Interviewer: The target is crossover junction endodeoxyribonuclease RusA from Sphingomonadales, possibly just one domain: MTLTFLTLPISTNQLYRVFQNRSILSARGRSNKDAIAWEARAQHRGKPLAGPLAVEISLFWPDRRKHDIDNLKALLDACTGILWDDDGQIADLHTMKEYDKANPRVEMRVWELS

The starting nanobody, numbered sequentially along its chain, is: QVQLQESGGGLVQPGGSLTLSCAASGYTDSILIMGWFRQAPGKENEGVAAIVGRGGRATYADSVKGRFTISRDNAKDTVYLRMNSLKPEDTAIYYCASLVVDLSTGLPPTYWGQGTQVTVSS

Folding the sequences together gives this model.
Amino acid sequence: MTLTFLTLPISTNQLYRVFQNRSILSARGRSNKDAIAWEARAQHRGKPLAGPLAVEISLFWPDRRKHDIDNLKALLDACTGILWDDDGQIADLHTMKEYDKANPRVEMRVWELS
Amino acid sequence: QVQLQESGGGLVQPGGSLTLSCAASGYTDSILIMGWFRQAPGKENEGVAAIVGRGGRATYADSVKGRFTISRDNAKDTVYLRMNSLKPEDTAIYYCASLVVDLSTGLPPTYWGQGTQVTVSS
Repeated sequence: MTLTFLTLPISTNQLYRVFQNRSILSARGRSNKDAIAWEARAQHRGKPLAGPLAVEISLFWPDRRKHDIDNLKALLDACTGILWDDDGQIADLHTMKEYDKANPRVEMRVWELS
Repeated sequence: QVQLQESGGGLVQPGGSLTLSCAASGYTDSILIMGWFRQAPGKENEGVAAIVGRGGRATYADSVKGRFTISRDNAKDTVYLRMNSLKPEDTAIYYCASLVVDLSTGLPPTYWGQGTQVTVSS
């Protein structure tokens, strides 16, 4: 299965805020995860995939600034419950980063390893 | 807080064209994504196309790529789905949907239109 996301994931530092000594989901973090989840629902029909999975992710950033790998957390969390039940199902994960000012996006491939 | 009104469905012959419209009203500045879903008899609801942000960037389901075009008129808060080269398999109820940020609840509502029937038949 191949998916394209036009919403880019944000970093863990932007995903959460500290409130009264607790980490809570920030408004920006919630909006980011919900948009990614919406895009995943629009591209995947049926139940989450079962069993061990391979996932290939290509992140195409609109600028050349440093983009921490922890952006993957927002992306994987947003897809949980839609593409898979638990990201622990991901036995093989390949990621790469690239620059593309004209077409910023995430490209994702997901397949069963059975 | 957001109302969606679809229009433009109907009966059309194979190979024909239709354009669907979805007018949004209410707190439209909070809309992150607008798109179209469809449901055929006996099938699950499926995504058709989505337009992300106000810049007009779009994604399409593989089954409609090259035949359907989604666009947005930001001045009218209206999204269009131009459907060309229609096939009997495109017969479905088409629903407009929007993702809206609601900072008060912690869950963003997805708003849905009432649906518009598209029938592709000779």

Every structure and binding outcome here is computed, and none is measured.

What happens with the replacements L32D and L103E?

Designer: The binder's Leu32, in CDR1, grazes target Ser31 and Ala35, while its Leu103, in CDR3, brushes target Ala27. The pair is predicted to destabilize the complex severely, leaving no reliable pose. Two new negative charges may be unwelcome beside this helix, though such faint contacts explain little.

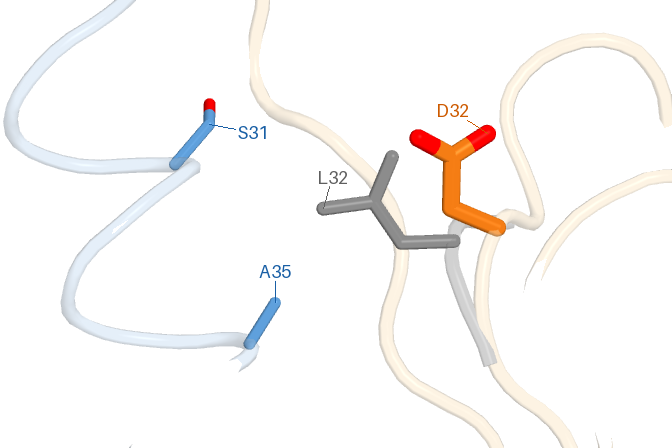
L32D on the starting pose near target Ser31 and Ala35, with the old side chain gray, the new one orange and target residues blue. Only one of the repeated predictions is pictured each time, with dashes for its possible hydrogen bonds; the text follows the consensus of the predictions, so the two can differ.

Interviewer: What about T59D, L99N, L107D and P108H together?

Designer: The binder's Thr59, in CDR2, rests on target Leu6. In CDR3, Leu99 lies against target Ala35 and Trp38, Leu107 skims Arg30, and Pro108 meets Asp34. This variant is computed to be highly unfavorable, with no dependable placement. Polar groups may suit the greasy contacts poorly, but the four effects cannot be separated.

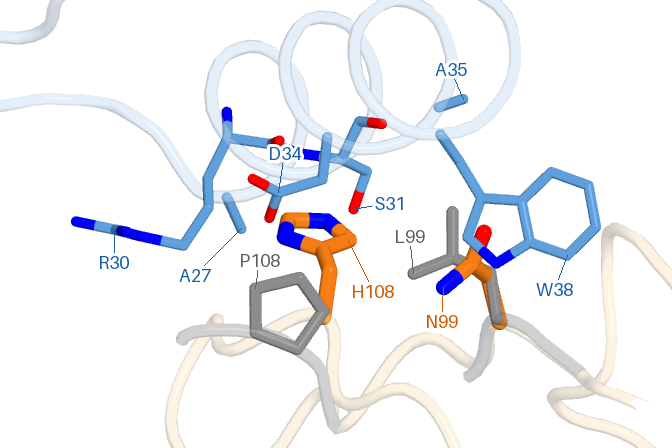
L99N and P108H on the starting pose, with target Asp34, Ala35 and Trp38.

Interviewer: And L99M alone, where the leucine covers target Ala35 and Trp38?

Designer: It is predicted to diminish binding sharply, and the nanobody finds no convincing position. Methionine is hydrophobic too, so in this background its greater flexibility might be the cost.

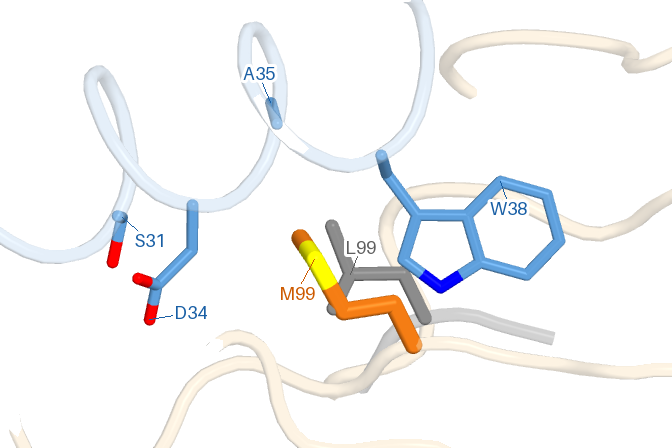
L99M beside target Asp34, Ala35 and Trp38.

Interviewer: How does R57I fare?

Designer: The binder's Arg57, in CDR2, leans on the target's loop residues Leu6, Asn103 and Pro104, hydrogen bonding to Asn103 and the Pro104 backbone. The modelled interface deteriorates drastically, with no trustworthy pose. Isoleucine's side chain cannot donate hydrogen bonds, which probably costs an anchor.

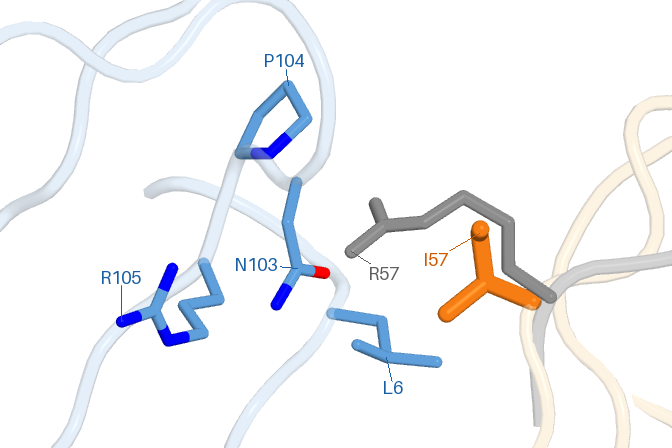
R57I on the starting pose, with target Leu6, Asn103 and Pro104.

Interviewer: Suppose that arginine changes through R57H, alongside I33M?

Designer: The binder's Ile33, in CDR1, sits against target Ala35 and Trp38. Together these replacements are computed to be very unfavorable, and the placement is uncertain. Histidine can form hydrogen bonds but may lack arginine's reach, and Met33 could also contribute.

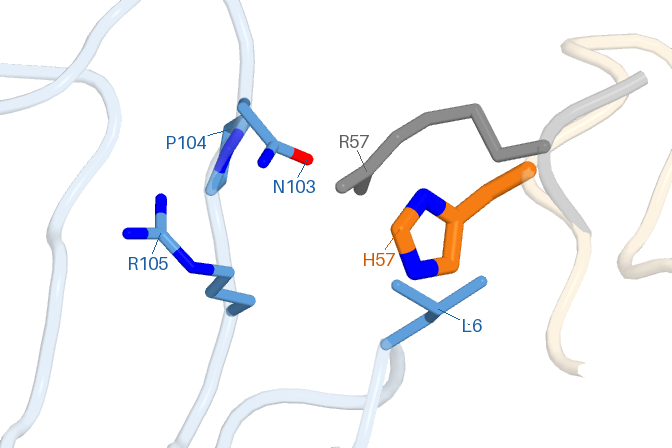
R57H on the starting pose, with target Leu6, Asn103 and Pro104.

Interviewer: What comes of I33V, A50E, L99Y and G106R?

Designer: The binder's Ile33, Leu99 and CDR2 residue Ala50 all press on target Trp38, while Gly106 in CDR3 hydrogen bonds through its backbone to target Arg30. A large predicted drop in binding follows, without a credible pose. Plausibly, reshaping three neighbors of the tryptophan spoils its fit, or the new arginine repels Arg30.

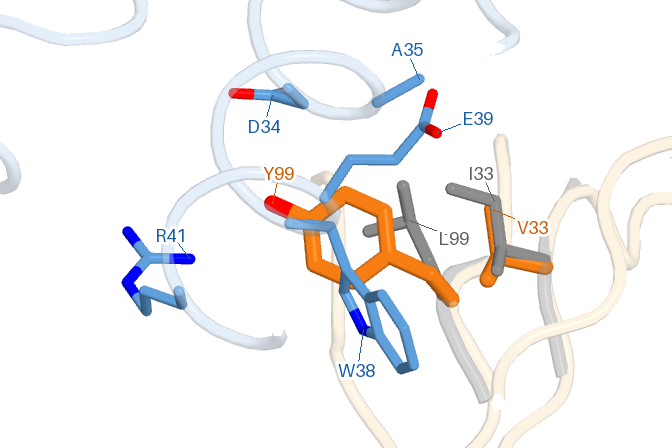
L99Y and I33V on the starting pose, with target Ala35 and Trp38.

Interviewer: And I33S, A50L, R57Q and V101H?

Designer: The first two alter contacts with target Trp38, the third changes the arginine holding the target's loops, and the binder's Val101, in CDR3, lies on target Ser31. The set is predicted to destabilize the complex greatly, and no arrangement is reliable. Disturbing both the helix and loop contacts may be too much.

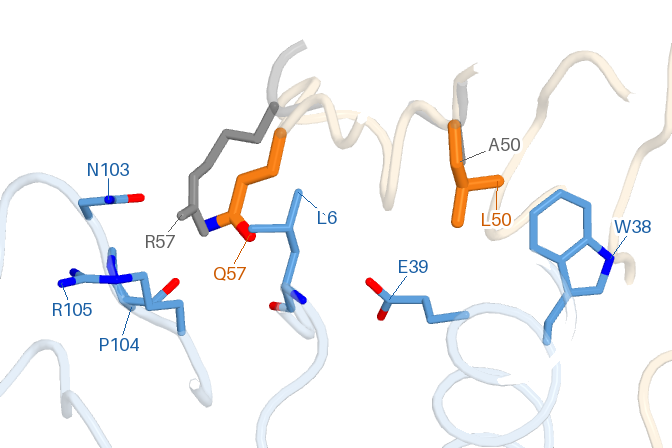
R57Q and A50L on the starting pose, with target Trp38, Asn103 and Pro104.

Interviewer: What do G106D and P108S do, given that the glycine bonds to target Arg30 and the proline rests on target Asp34?

Designer: The modelled interface improves, and this becomes the running best. The binder's Asp106 keeps the backbone bond, while Ser108 stays against Asp34 and adds a hydrogen bond to it. Elsewhere, binder Phe37 gains contact with target Arg41, Thr59 with Gln43, and Ala97 with Trp38. A hydroxyl suits a carboxylate, and aspartate may complement the nearby arginine, but neither replacement is isolated.

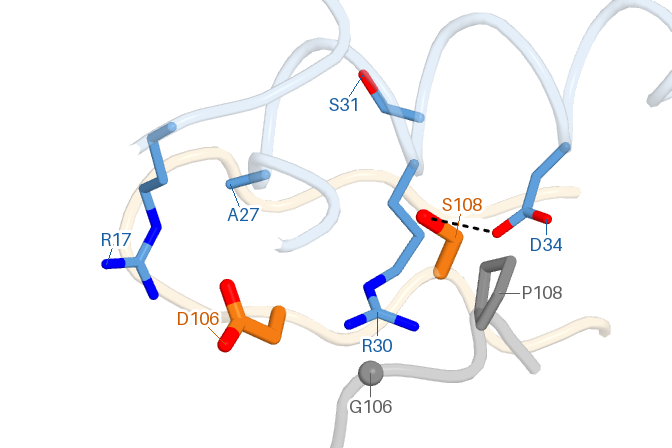
G106D and P108S with target Arg30 and Asp34.

Interviewer: From there, what about D29F with D106G?

Designer: The binder's Asp29, in CDR1, has no lasting target contact, and Asp106 makes the backbone bond to target Arg30. The variant is computed to be unfavorable. Phe29 finds no steady partner and Gly106 keeps the bond, but the three contacts just gained elsewhere disappear. Either replacement might subtly alter how the loops sit.

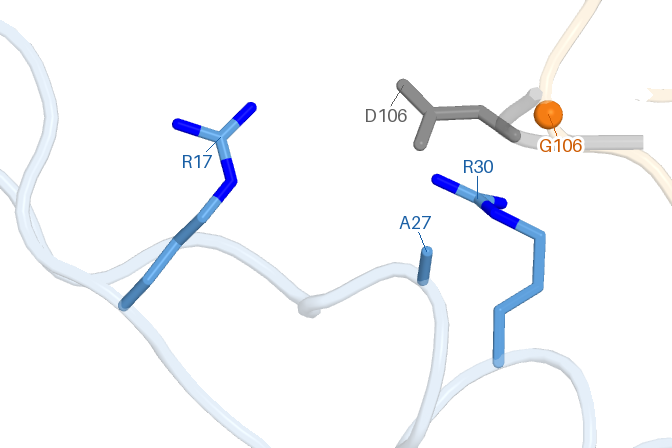
D106G near target Arg17, Ala27 and Arg30.

Interviewer: How about L107G, where the leucine only skims target Arg30?

Designer: That is predicted to diminish binding. The pose shifts, with the binder's Gly107 faintly touching target Asp34, Ala37, Trp38 and Arg41. Some contacts form, including a bond from the binder's Asp106 backbone to target Arg41, but binder Phe37 loses Arg41 and Ala42, and Thr59 loses Thr4. The leucine may help hold CDR3 in shape.

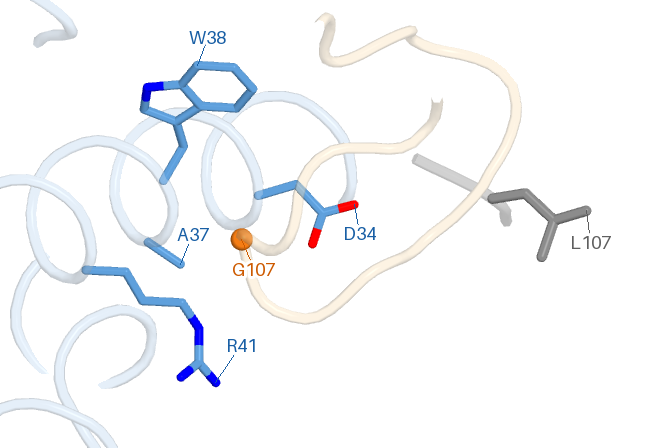
L107G with the old binder laid onto the new pose, near target Asp34, Trp38 and Arg41.

Interviewer: What happens with V52T, A58G, V101R and D106G?

Designer: In CDR2, the binder's Val52 contacts target Leu6 and Glu39, and Ala58 grazes Leu6. Val101 rests on target Ser31, and Asp106 bonds to Arg30. The modelled interface deteriorates badly, leaving no dependable pose. A long cation near Arg30 or a hydroxyl against Leu6 could be responsible.

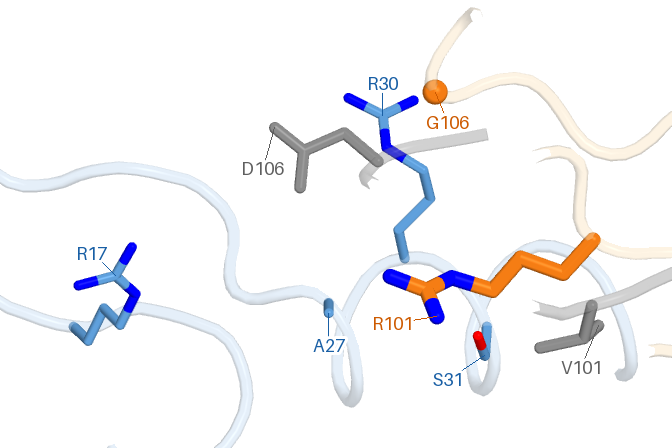
D106G and V101R with target Arg30 and Ser31.

Interviewer: And L99Y by itself, replacing the leucine against target Ala35 and Trp38?

Designer: Predicted binding is greatly diminished, and the nanobody has no clear placement. Tyrosine's rigid ring is probably too bulky for this spot against the helix.

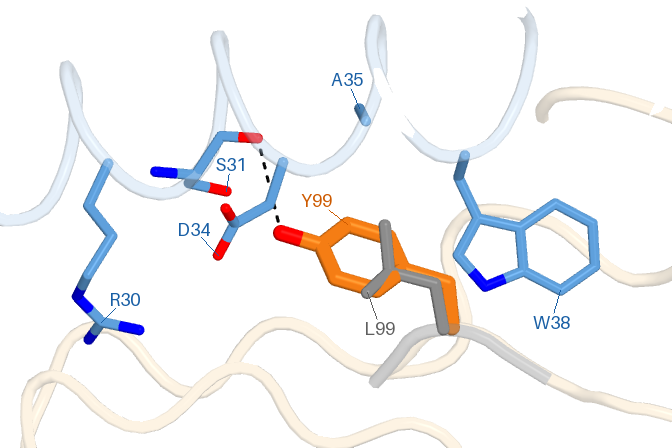
L99Y beside target Asp34, Ala35 and Trp38.

Interviewer: What about L32F and I33Y in CDR1?

Designer: The binder's Leu32 now just brushes target Ala35, while Ile33 nestles against Ala35 and Trp38. The pair is computed to be strongly unfavorable, with no convincing pose. Two adjacent rings may crowd the helix.

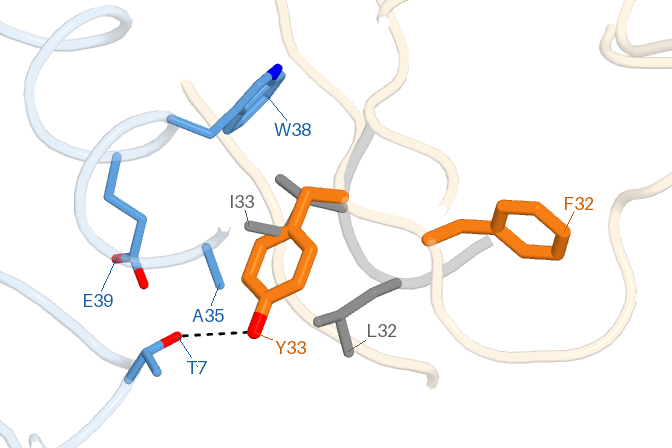
I33Y and L32F with target Ala35 and Trp38.

Interviewer: How does I33L do with D106Y, changing that same isoleucine and the aspartate bonded to target Arg30?

Designer: They are predicted to destabilize the complex substantially. The binder's Leu33 keeps target Ala35 and Trp38 and adds Glu39, while Tyr106 retains the backbone bond and lies against Ala27 and Arg30. Binder Phe37 loses target Arg41, but the contacts do not explain so large a decline.

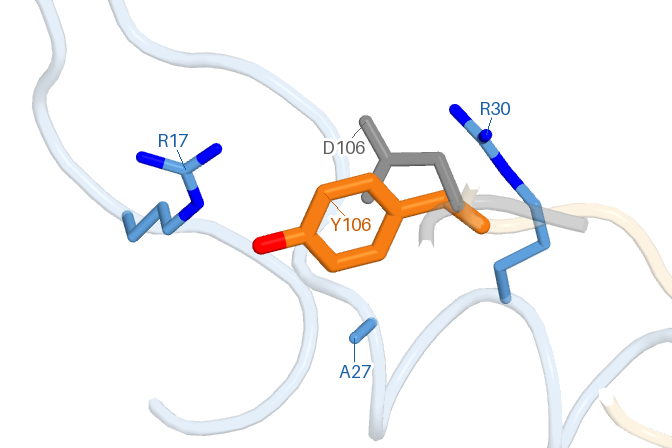
D106Y near target Arg17, Ala27 and Arg30.

Interviewer: And L99N, L103F, D106G and T110D, all in CDR3?

Designer: The binder's Leu99 covers target Ala35 and Trp38, Leu103 skims Ala27, Arg28 and Ser31, Asp106 bonds to Arg30, and Thr110 hydrogen bonds to Trp38. The modelled interface deteriorates severely, and the pose is unreliable. Placing an amide and a charge around the tryptophan is one plausible cause.

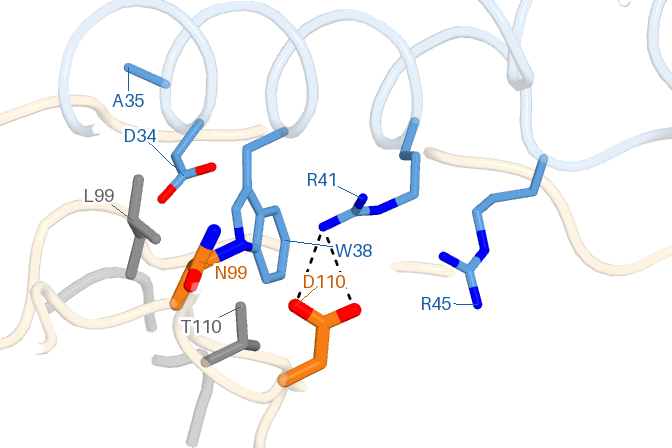
L99N and T110D with target Ala35, Trp38 and Arg41.

Interviewer: What do T59L and S98L bring?

Designer: The binder's Thr59 now touches target Thr4, Leu6 and Gln43, and Ser98 in CDR3 grazes Trp38. Predicted binding is essentially unchanged, so the running best stands. Leu59 adds target Glu39, Leu98 still only grazes Trp38, and binder Val101 loses Ser31. The gains and losses may cancel.

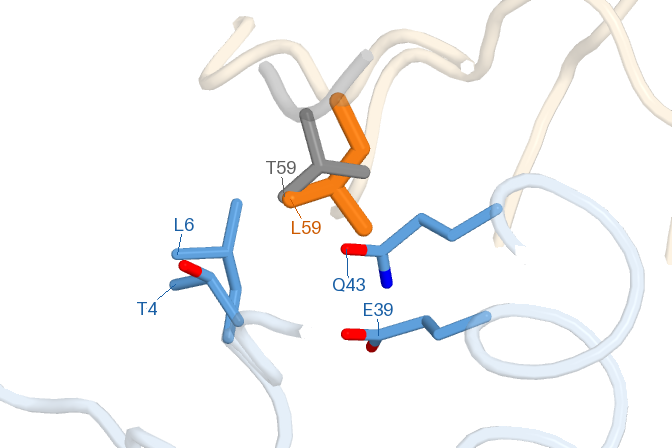
T59L with target Thr4, Leu6, Glu39 and Gln43.

Interviewer: What does L99M, against target Ala35 and Trp38, do in this background?

Designer: It is computed to be about neutral and is not kept. The binder's Met99 retains both contacts and reaches target Asp34, while Val101 loses Ser31. Since the same replacement fares so poorly in the starting design, Asp106 and Ser108 may make the interface more tolerant.

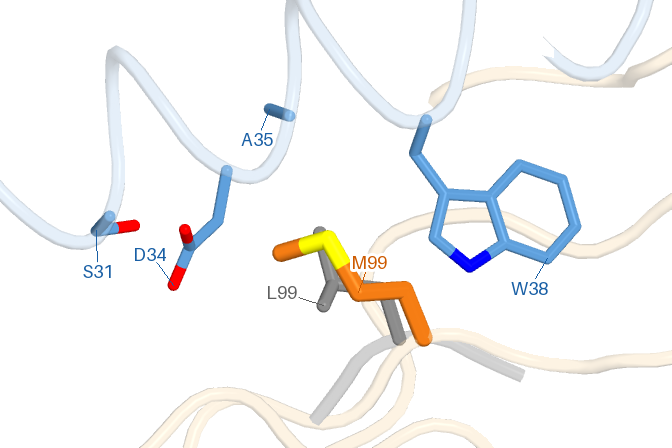
L99M with target Ser31, Asp34, Ala35 and Trp38.

Interviewer: And T59V, where the threonine meets target Thr4, Leu6 and Gln43?

Designer: This replacement is predicted to boost binding and joins the running best. The binder's Val59 touches the same three residues. Valine keeps threonine's branched shape but swaps its hydroxyl for a methyl, which probably suits Leu6 better.

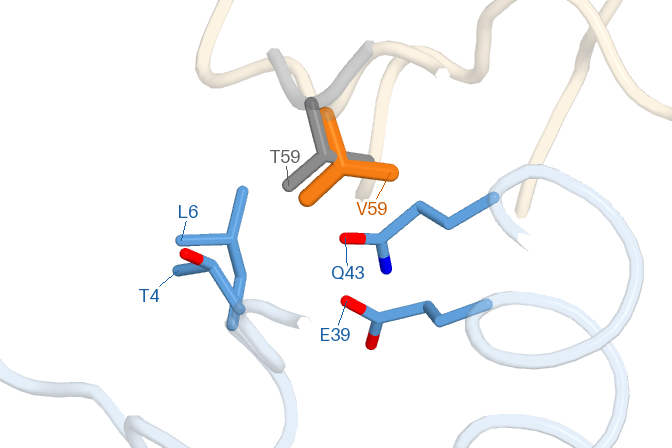
T59V with target Thr4, Leu6 and Gln43.

Interviewer: What about A58G, L99M, S104L and D106G on top of that?

Designer: The binder's Ala58 brushes target Leu6, Leu99 lies on Ala35 and Trp38, Ser104 in CDR3 has no consistent partner, and Asp106 bonds to Arg30. The combination is predicted to stabilize the complex and becomes the running best. Met99 adds target Asp34, Gly58 still brushes Leu6, and Leu104 grazes Ala27. Gly106 makes only light contacts, without the Arg30 bond, while binder Asp62 gains a hydrogen bond to the target's Thr2 backbone. The nanobody may settle a little differently, but no single replacement can be credited.

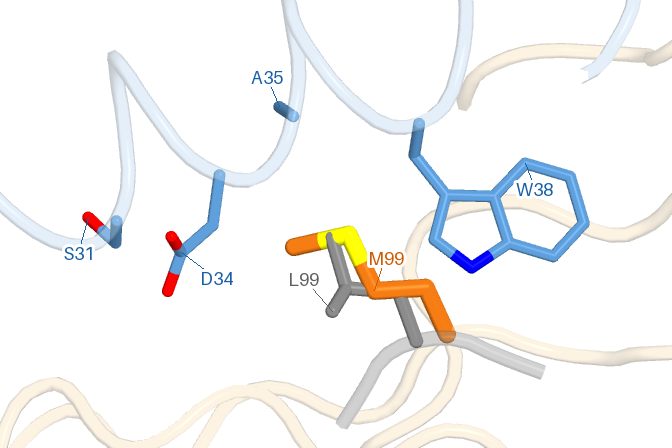
L99M near target Ser31, Asp34, Ala35 and Trp38.

Interviewer: Which design comes out best overall?

Designer: That one, carrying A58G, T59V, L99M, S104L and P108S, with position 106 back to glycine. It is computed to be far more favorable than the start, although its predicted interface is only moderately confident.

Its sequence is: QVQLQESGGGLVQPGGSLTLSCAASGYTDSILIMGWFRQAPGKENEGVAAIVGRGGRGVYADSVKGRFTISRDNAKDTVYLRMNSLKPEDTAIYYCASMVVDLLTGLSPTYWGQGTQVTVSS

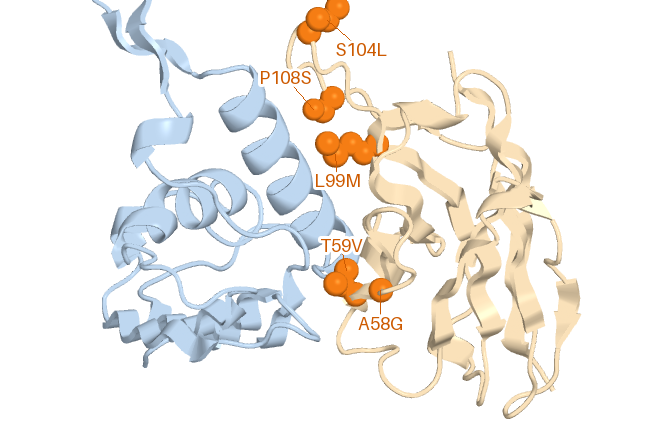
The whole final complex, with the target pale blue, the binder pale orange and side chains that differ from the start as orange spheres.

Interviewer: So what does this target want from a binder?

Designer: The predictions favor a close, mostly hydrophobic fit around target Trp38, supplied by binder Ile33, Phe37, Ala50, Ala97 and leucine or, depending on background, methionine at 99. Hydroxyls serve at the edges, where binder Thr110 bonds to Trp38 and Ser108 to Asp34.

On the target's loops, they favor Arg57 reaching Asn103 and Pro104, with compact valines at 52 and 59 against Leu6. The framework contributes too: the backbones of binder Gly47 and Val48 bond to those of target His44 and Ala42, and binder Asp62 and Lys65 bond to the Thr2 backbone.

The predictions argue against shortening Arg57, putting tyrosine at 99 or glycine at 107. Every variant altering Ile33 or adding charge beside Trp38 also fares poorly, though always with other replacements. Position 106 can be aspartate or glycine depending on its company, so the predictions favor judging each replacement in its own background.